Client: The target is glutaredoxin from Bacillota: MQFIYYPRCSTCLKALKKLKEQGLDVELRDIVQQTPSQEELLHWIQQNGQGIKPFFNTSGKLYREMNLKEKVKDMSEQEAALLLSQNGMLIKRPILVDDQNIYIGYQKEIYEK

The starting minibinder is: HRYLDFRSPRDRRRIYRILQRYYRRWRRQMGEVMLEDFVSFLRQEREELAGYGFNLDEDEYVDDLADFIFEEFGLQ

Modelled complex:
């Protein structure tokens, strides 16, 4: 089970604290230093089955600067996976993932058990 | 029941006052000062904020919220 996060993000630090309080052992992955590959992101987008939008950090500075709000409306899964793999700060975080499940963003029902 | 409208001057003043309270709560947490992180904090409080008239389950509404915060709080 991997926990993919940005170490300077308070939401990510809260999520990690919650996992430790639950006694969950997770492999830590820095979303900037070890950005998910295009293949990983494409797999997760397909596994999640809710389109590309949940994977974008839509409130982020880079998302605004790149004017992605309009561009993502017509973007394919392969295009999204490539773009996100090249720009780790565009990726929604934290991500909690294993072979069976993927959880995008902070979800109380996952982290506040 | 209607949601607070970011285009309404009256609603914008109410939105600002409510968000100031949450901003002060959020700034007590450790971390980098980032717009995305404040928005994430607000979404974690979405049930309480729904009581004030915020529709934080709707992506387009959250986009407008982020724009409001960018403009009014000077966060990026």
């Amino acid at each position: 089970m991997q926990f993919i996060y940005y170490p300077r993000c308070s939401t990510c630090l809260k999520a990690l604290k919650k996992l430790k309080e639950q006694g969950l052992d997770v492999e830590l992955r820095d979303i900037v230093q070890q950005t998910p590959s295009q293949e990983e992101l494409l797999h997760w987008i397909q596994q999640n089955g809710q389109g590309i939008k949940p994977f974008f950090n839509t409130s982020g500075k880079l998302y605004r600067e790149m004017n992605l709000k309009e561009k993502v409306k017509d973007m394919s899964e392969q295009e999204a996976a490539l773009l996100l793999s090249q720009n780790g700060m565009l990726i929604k975080r934290p991500i909690l993932v294993d072979d069976q499940n993927i959880y995008i963003g902070y979800q109380k029902e996952i982290y506040e058990k | 029941h209607r949601y607070l409208d970011f285009r309404s001057p009256r609603d914008r003043r109410r939105i600002y006052r409510i968000l100031q309270r949450y901003y002060r709560r959020w700034r007590r947490q450790m971390g980098e000062v980032m717009l995305e992180d404040f928005v994430s904090f607000l979404r974690q409080e979405r049930e309480e904020l729904a009581g004030y008239g915020f529709n934080l389950d709707e992506d387009e509404y959250v986009d407008d919220l982020a724009d409001f915060i960018f403009e009014e709080f000077g966060l990026q």

Consultant: All structures and binding effects here are model predictions, so experiments might show something different.

Client: Is the variant with binder Gln29 to Glu and Arg43 to Glu a predicted gain, a loss or neutral for binding?

Consultant: Neutral, so the parent sequence stays. In helix 2, Arg43 sits near the target's like-charged Lys92. Glu43 removes that repulsion but only grazes the lysine. In helix 1, position 29 loses its faint contact with target Ser10. Binder Glu32 also trades a salt bridge with target Arg8 for a hydrogen bond to Ser10. Opposing effects may be cancelling.

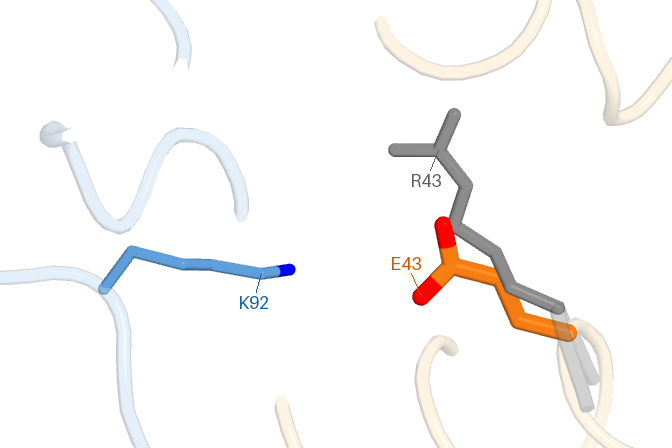
Arg43 to Glu beside target Lys92, with the old side chain gray, the new one orange and the target blue. In every panel, a dashed line is a polar contact in that particular model; the text follows the consensus of the predictions, so the two can differ.

Client: Should I prioritize Asp37 to Gln when choosing binders to make?

Consultant: No, predicted binding falls sharply. Asp37, in helix 2, rests against target Cys9 and Ser10 and hydrogen bonds to the backbone and side chains of Ser10 and Thr11. The variant has no reliable pose. A short carboxylate probably fits these donors in a way that longer, neutral glutamine cannot.

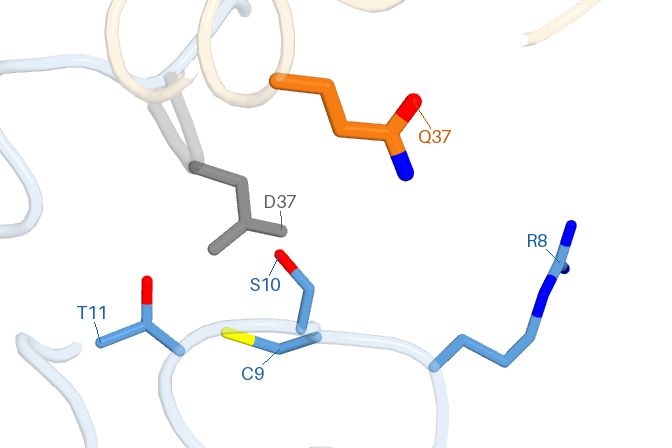
Asp37 to Gln, with target Arg8, Cys9, Ser10 and Thr11.

Client: Would Phe38 to Leu bind more weakly than the parent sequence, or more strongly?

Consultant: More weakly, the predictions say. Phe38, in helix 2, has no lasting target contact, and the variant's placement is uncertain, so contacts don't explain this. The ring may support the binder's own fold.

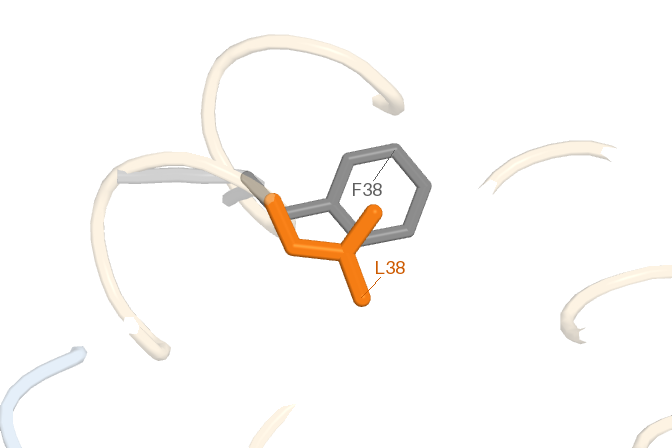
Phe38 to Leu, with no target residue close enough to draw.

Client: Up, down or flat: how does Gln29 to Glu alone affect binding?

Consultant: Down, as modelled. Gln29 only brushes target Ser10, and the variant has no dependable pose, leaving the cause unclear. Since the earlier pair is neutral, Arg43 to Glu may offset this cost there.

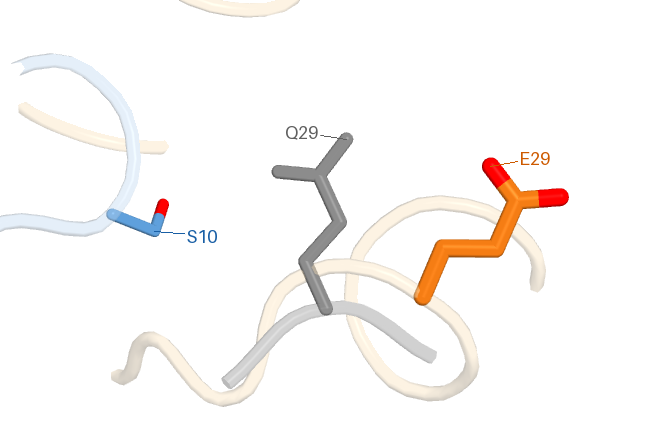
Gln29 to Glu near target Ser10, with the variant laid onto the parent's pose.

Client: Should Trp26 to Ala with Gln29 to Glu count as a gain-of-binding variant?

Consultant: Yes, the predicted gain is large, and this becomes the parent sequence. Both original helix 1 residues merely skim target Ser10. Ala26 makes no steady contact, while Glu29 now lies against target Lys14 in a salt bridge. Binder Met30 and the Glu32 backbone engage target Ser10, and binder Glu45 pairs with target Lys108, though contacts with target Tyr6 and Arg8 are lost. Removing the bulky tryptophan may let Glu29 reach its partner, but Ala26 is never assessed alone, so the credit belongs to the pair.

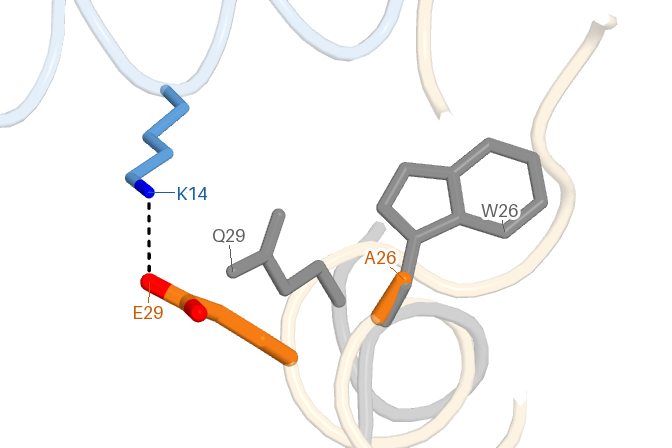
Trp26 to Ala and Gln29 to Glu near target Lys14, with the old binder laid onto the new pose.

Client: How would you label Ser40 to Thr: gain, loss or neutral?

Consultant: A predicted loss. Ser40, in helix 2, lightly touches target Thr11 and Tyr106, whereas Thr40 presses against Thr11. Closer contact need not help: the added methyl may crowd this spot, and beta-branching may suit the helix less well.

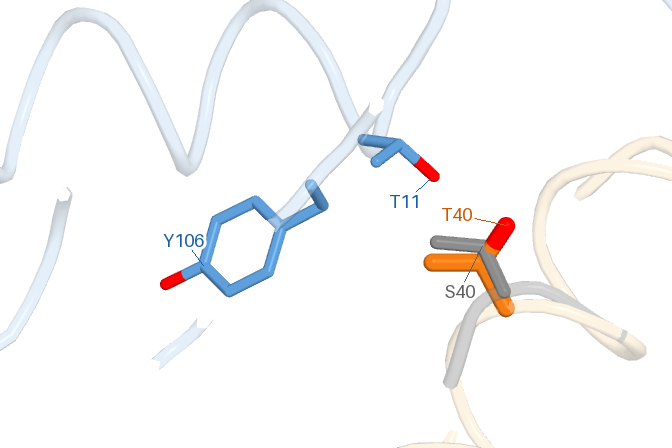
Ser40 to Thr, with target Thr11 and Tyr106.

Client: Does Glu36 to Asp deserve priority?

Consultant: Yes, computed binding rises, and Asp36 joins the parent sequence. This helix 2 position keeps its hydrogen bond to target Asn57, its contact with Ser59 and its salt bridge with Arg93, and now also nestles against Asn57 and Gly60. The shorter acid seems to fit this target loop more snugly while preserving the charge.

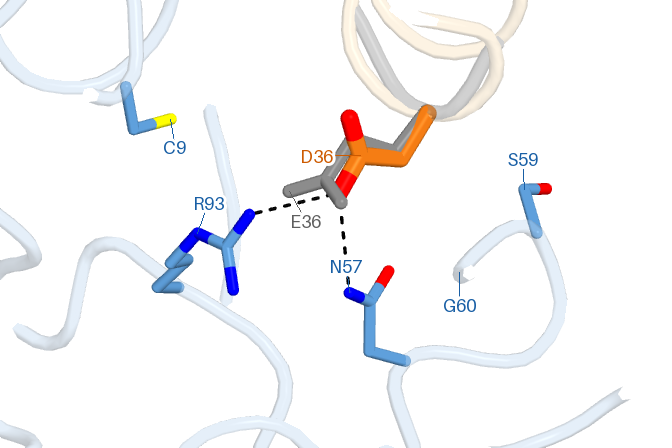
Glu36 to Asp, with target Cys9, Asn57, Ser59, Gly60 and Arg93.

Client: Would Leu35 to Pro with Glu45 to Asp bind more weakly or more strongly?

Consultant: Far more weakly, by prediction, with no trustworthy pose. In helix 2, Leu35 grazes target Ser59 and Arg64, and Glu45 forms a salt bridge with target Lys108. Proline could distort the backbone, and aspartate could fall short of the lysine, but their effects can't be separated.

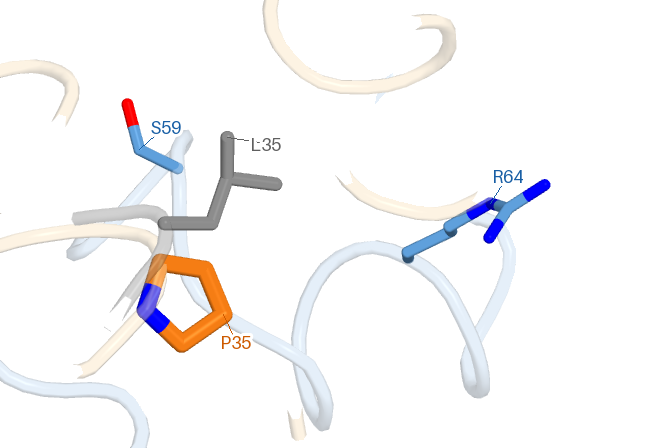
Leu35 to Pro, with target Ser59 and Arg64.

Client: Does Glu60 to His send binding up or down, or leave it flat?

Consultant: Steeply down in the model. Neither residue at this helix 3 position holds a target contact, so the effect appears indirect. Binder Leu35 gains contact with target Gly60 and Lys61, but the salt bridges to target Lys14 and Lys108 disappear, as does binder Gln44's contact with target Tyr106. Losing a negative charge may shift how the binder sits.

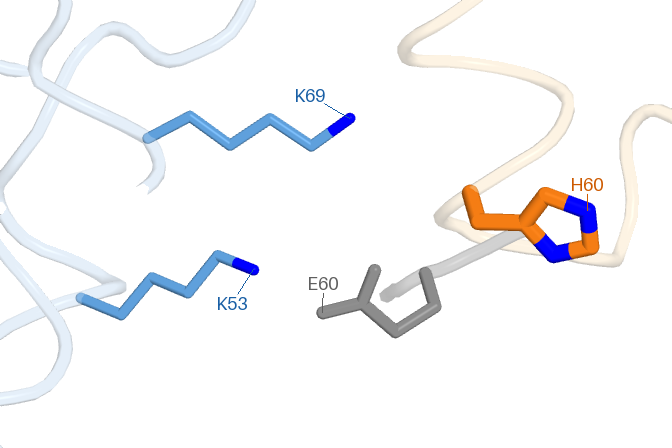
Glu60 to His, with target Lys53 and Lys69.

Client: Is Glu60 to Asp a gain-of-binding substitution?

Consultant: No, expected binding is about the same, so Glu60 stays. Asp60 just reaches target Lys53, where glutamate has no steady contact. Alongside the histidine result, this suggests that charge matters more here than length.

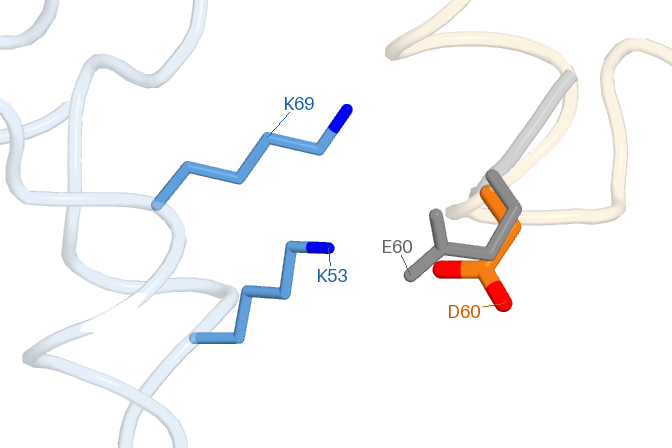
Glu60 to Asp, with target Lys53 and Lys69.

Client: Gain, loss or neutral for Asp63 to Val?

Consultant: A large predicted loss. Asp63, in helix 3, forms a salt bridge with target Lys53 and lies against Lys69. The variant cannot be placed with confidence. Valine would put a nonpolar group between two positive side chains, which probably explains the drop.

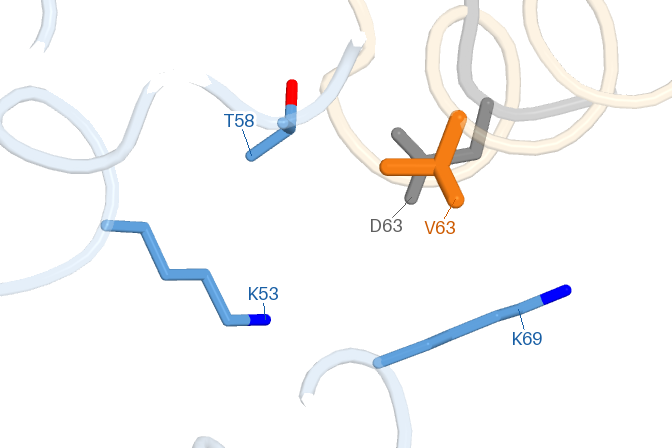
Asp63 to Val, with target Lys53, Thr58 and Lys69.

Client: Should I prioritize Asp64 to Asn with Ala66 to Lys?

Consultant: No, modelled binding drops heavily, and no clear pose emerges. In helix 3, Asp64 has no stable target contact, while Ala66 brushes target Ser59 and Arg64. The pair makes the binder more positive opposite a basic surface and adds bulk. Either substitution could be responsible.

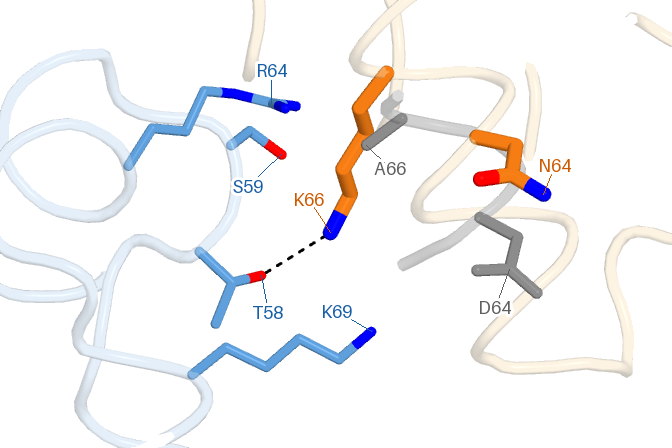
Asp64 to Asn and Ala66 to Lys, with target Thr58, Ser59, Arg64 and Lys69.

Client: Would Asp59 to Tyr be weaker or stronger than the parent sequence?

Consultant: It is predicted to be much weaker. Asp59, in helix 3, has only a glancing contact with target Lys53, and the variant's pose is unresolved. That contact hardly explains so large an effect, though lost electrostatic attraction or the ring's bulk might.

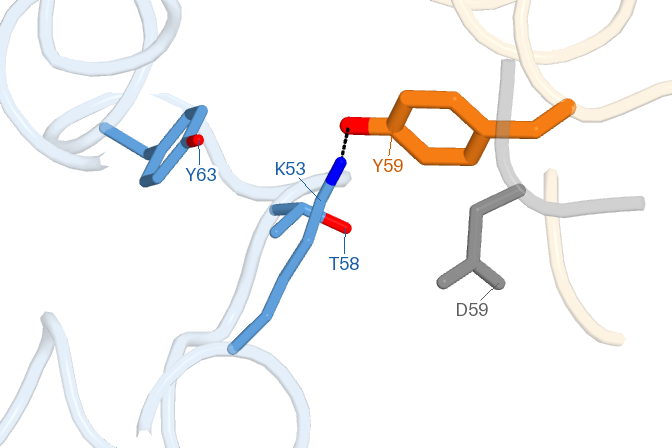
Asp59 to Tyr, with target Lys53, Thr58 and Tyr63.

Client: Up, down or flat for Leu35 to His with Asp37 to Ala?

Consultant: Far down, as computed, with no convincing pose. Alanine cannot reproduce Asp37's hydrogen bonds to the backbone and side chain of target Thr11, and histidine brings a polar ring where Leu35 skims target Ser59 and Arg64. The earlier glutamine result casts suspicion on losing Asp37, but His35 may contribute.

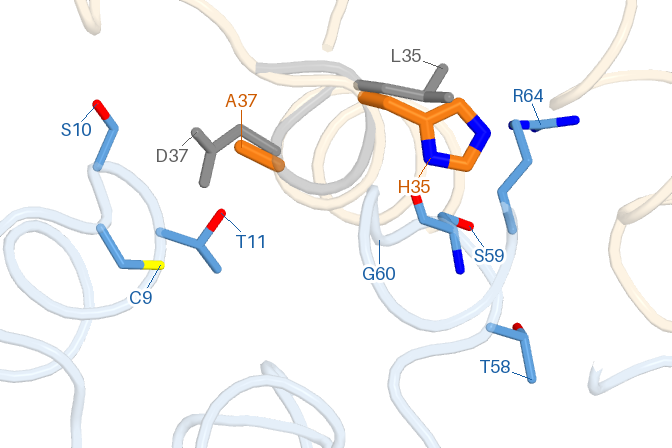
Leu35 to His and Asp37 to Ala near target Ser10, Thr11, Ser59 and Arg64, with the variant laid onto the parent's pose.

Client: Should Arg43 to Glu alone be considered a gain-of-binding variant?

Consultant: Yes, it gains predicted binding and enters the parent sequence. Arg43 faces target Lys92 with the same charge, whereas Glu43 now forms a salt bridge with it. Turning repulsion into attraction is the likely reason, and here no second substitution obscures the effect.

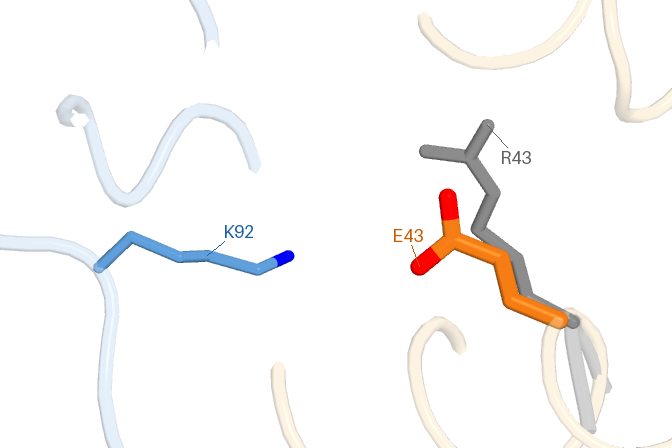
Arg43 to Glu, with target Lys92.

Client: Which label fits Leu35 to Tyr: gain, loss or neutral?

Consultant: Loss, and a large one in the predictions. Leu35 makes only slight contact with target Ser59 and Arg64, and the variant has no reliable placement, so the cause is uncertain. There may be too little room for an aromatic ring.

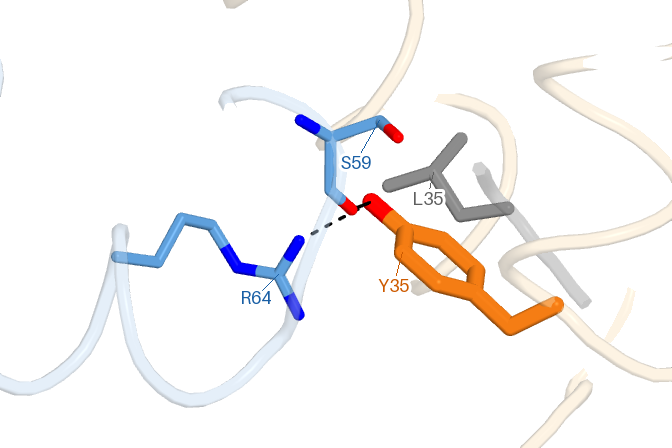
Leu35 to Tyr, with target Ser59 and Arg64.

Client: Would you prioritize Gln44 to Asp?

Consultant: No, expected binding falls a long way. Gln44, in helix 2, hydrogen bonds to target Lys14 and rests against Tyr106 and Lys108. Asp44 scarcely reaches either lysine, and binder Glu29 and Met30 also lose hold of Lys14. New contacts from binder Met34 and Leu35 don't compensate. Reach appears to matter more here than added negative charge.

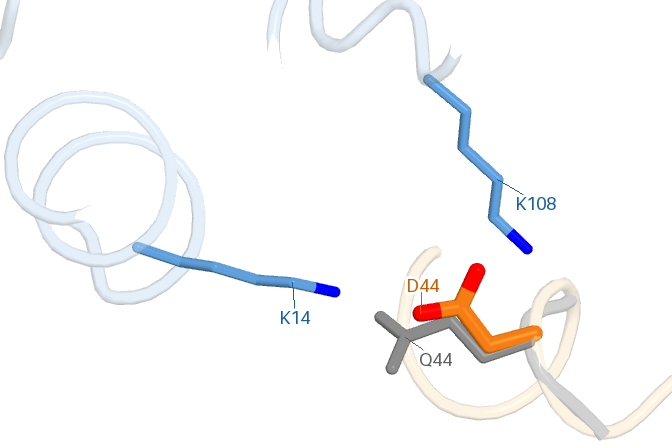
Gln44 to Asp near target Lys14 and Lys108, with the old binder laid onto the new pose.

Client: Which design comes out best overall?

Consultant: The one carrying Trp26 to Ala, Gln29 to Glu, Glu36 to Asp and Arg43 to Glu. Its predicted binding is far better than the starting design's, and its modelled interface is confident.

Its sequence is: HRYLDFRSPRDRRRIYRILQRYYRRARREMGEVMLDDFVSFLEQEREELAGYGFNLDEDEYVDDLADFIFEEFGLQ

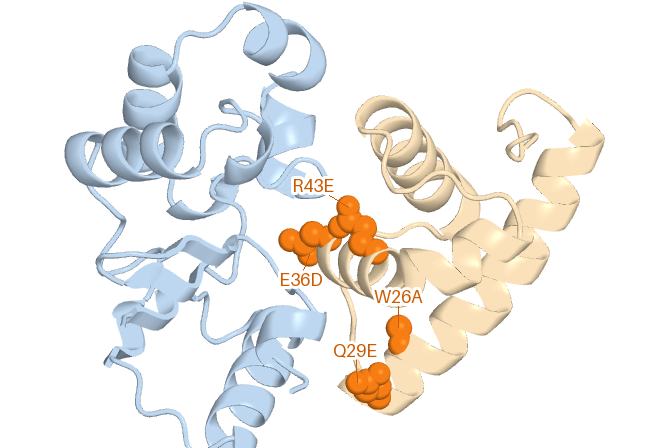
The whole final complex, with the target pale blue, the binder pale orange and side chains that differ from the start as orange spheres.

Client: What does this target want from a binder?

Consultant: The predictions favor acids of suitable length facing its lysines and arginines. In binder helix 2, that means short aspartates at 36, for target Asn57 and Arg93, and at 37, for target Ser10 and Thr11. Glutamates at 43 and 45 meet target Lys92 and Lys108, while a long, neutral Gln44 spans target Lys14, Tyr106 and Lys108.

In helix 1, Glu29 is favored together with a small Ala26, and it joins Met30 against target Lys14. In helix 3, the predictions favor keeping acids at 59, 60 and 63, near target Lys53 and Lys69. Binder Asp67 and Phe70 meet target Arg64, though no variant probes them.

They also favor retaining binder Leu35, Phe38 and a small Ser40, despite little or no target contact. They argue against positive charge opposite this basic surface, nonpolar or bulky replacements for the helix 3 acids, and shortening Gln44 to add a charge.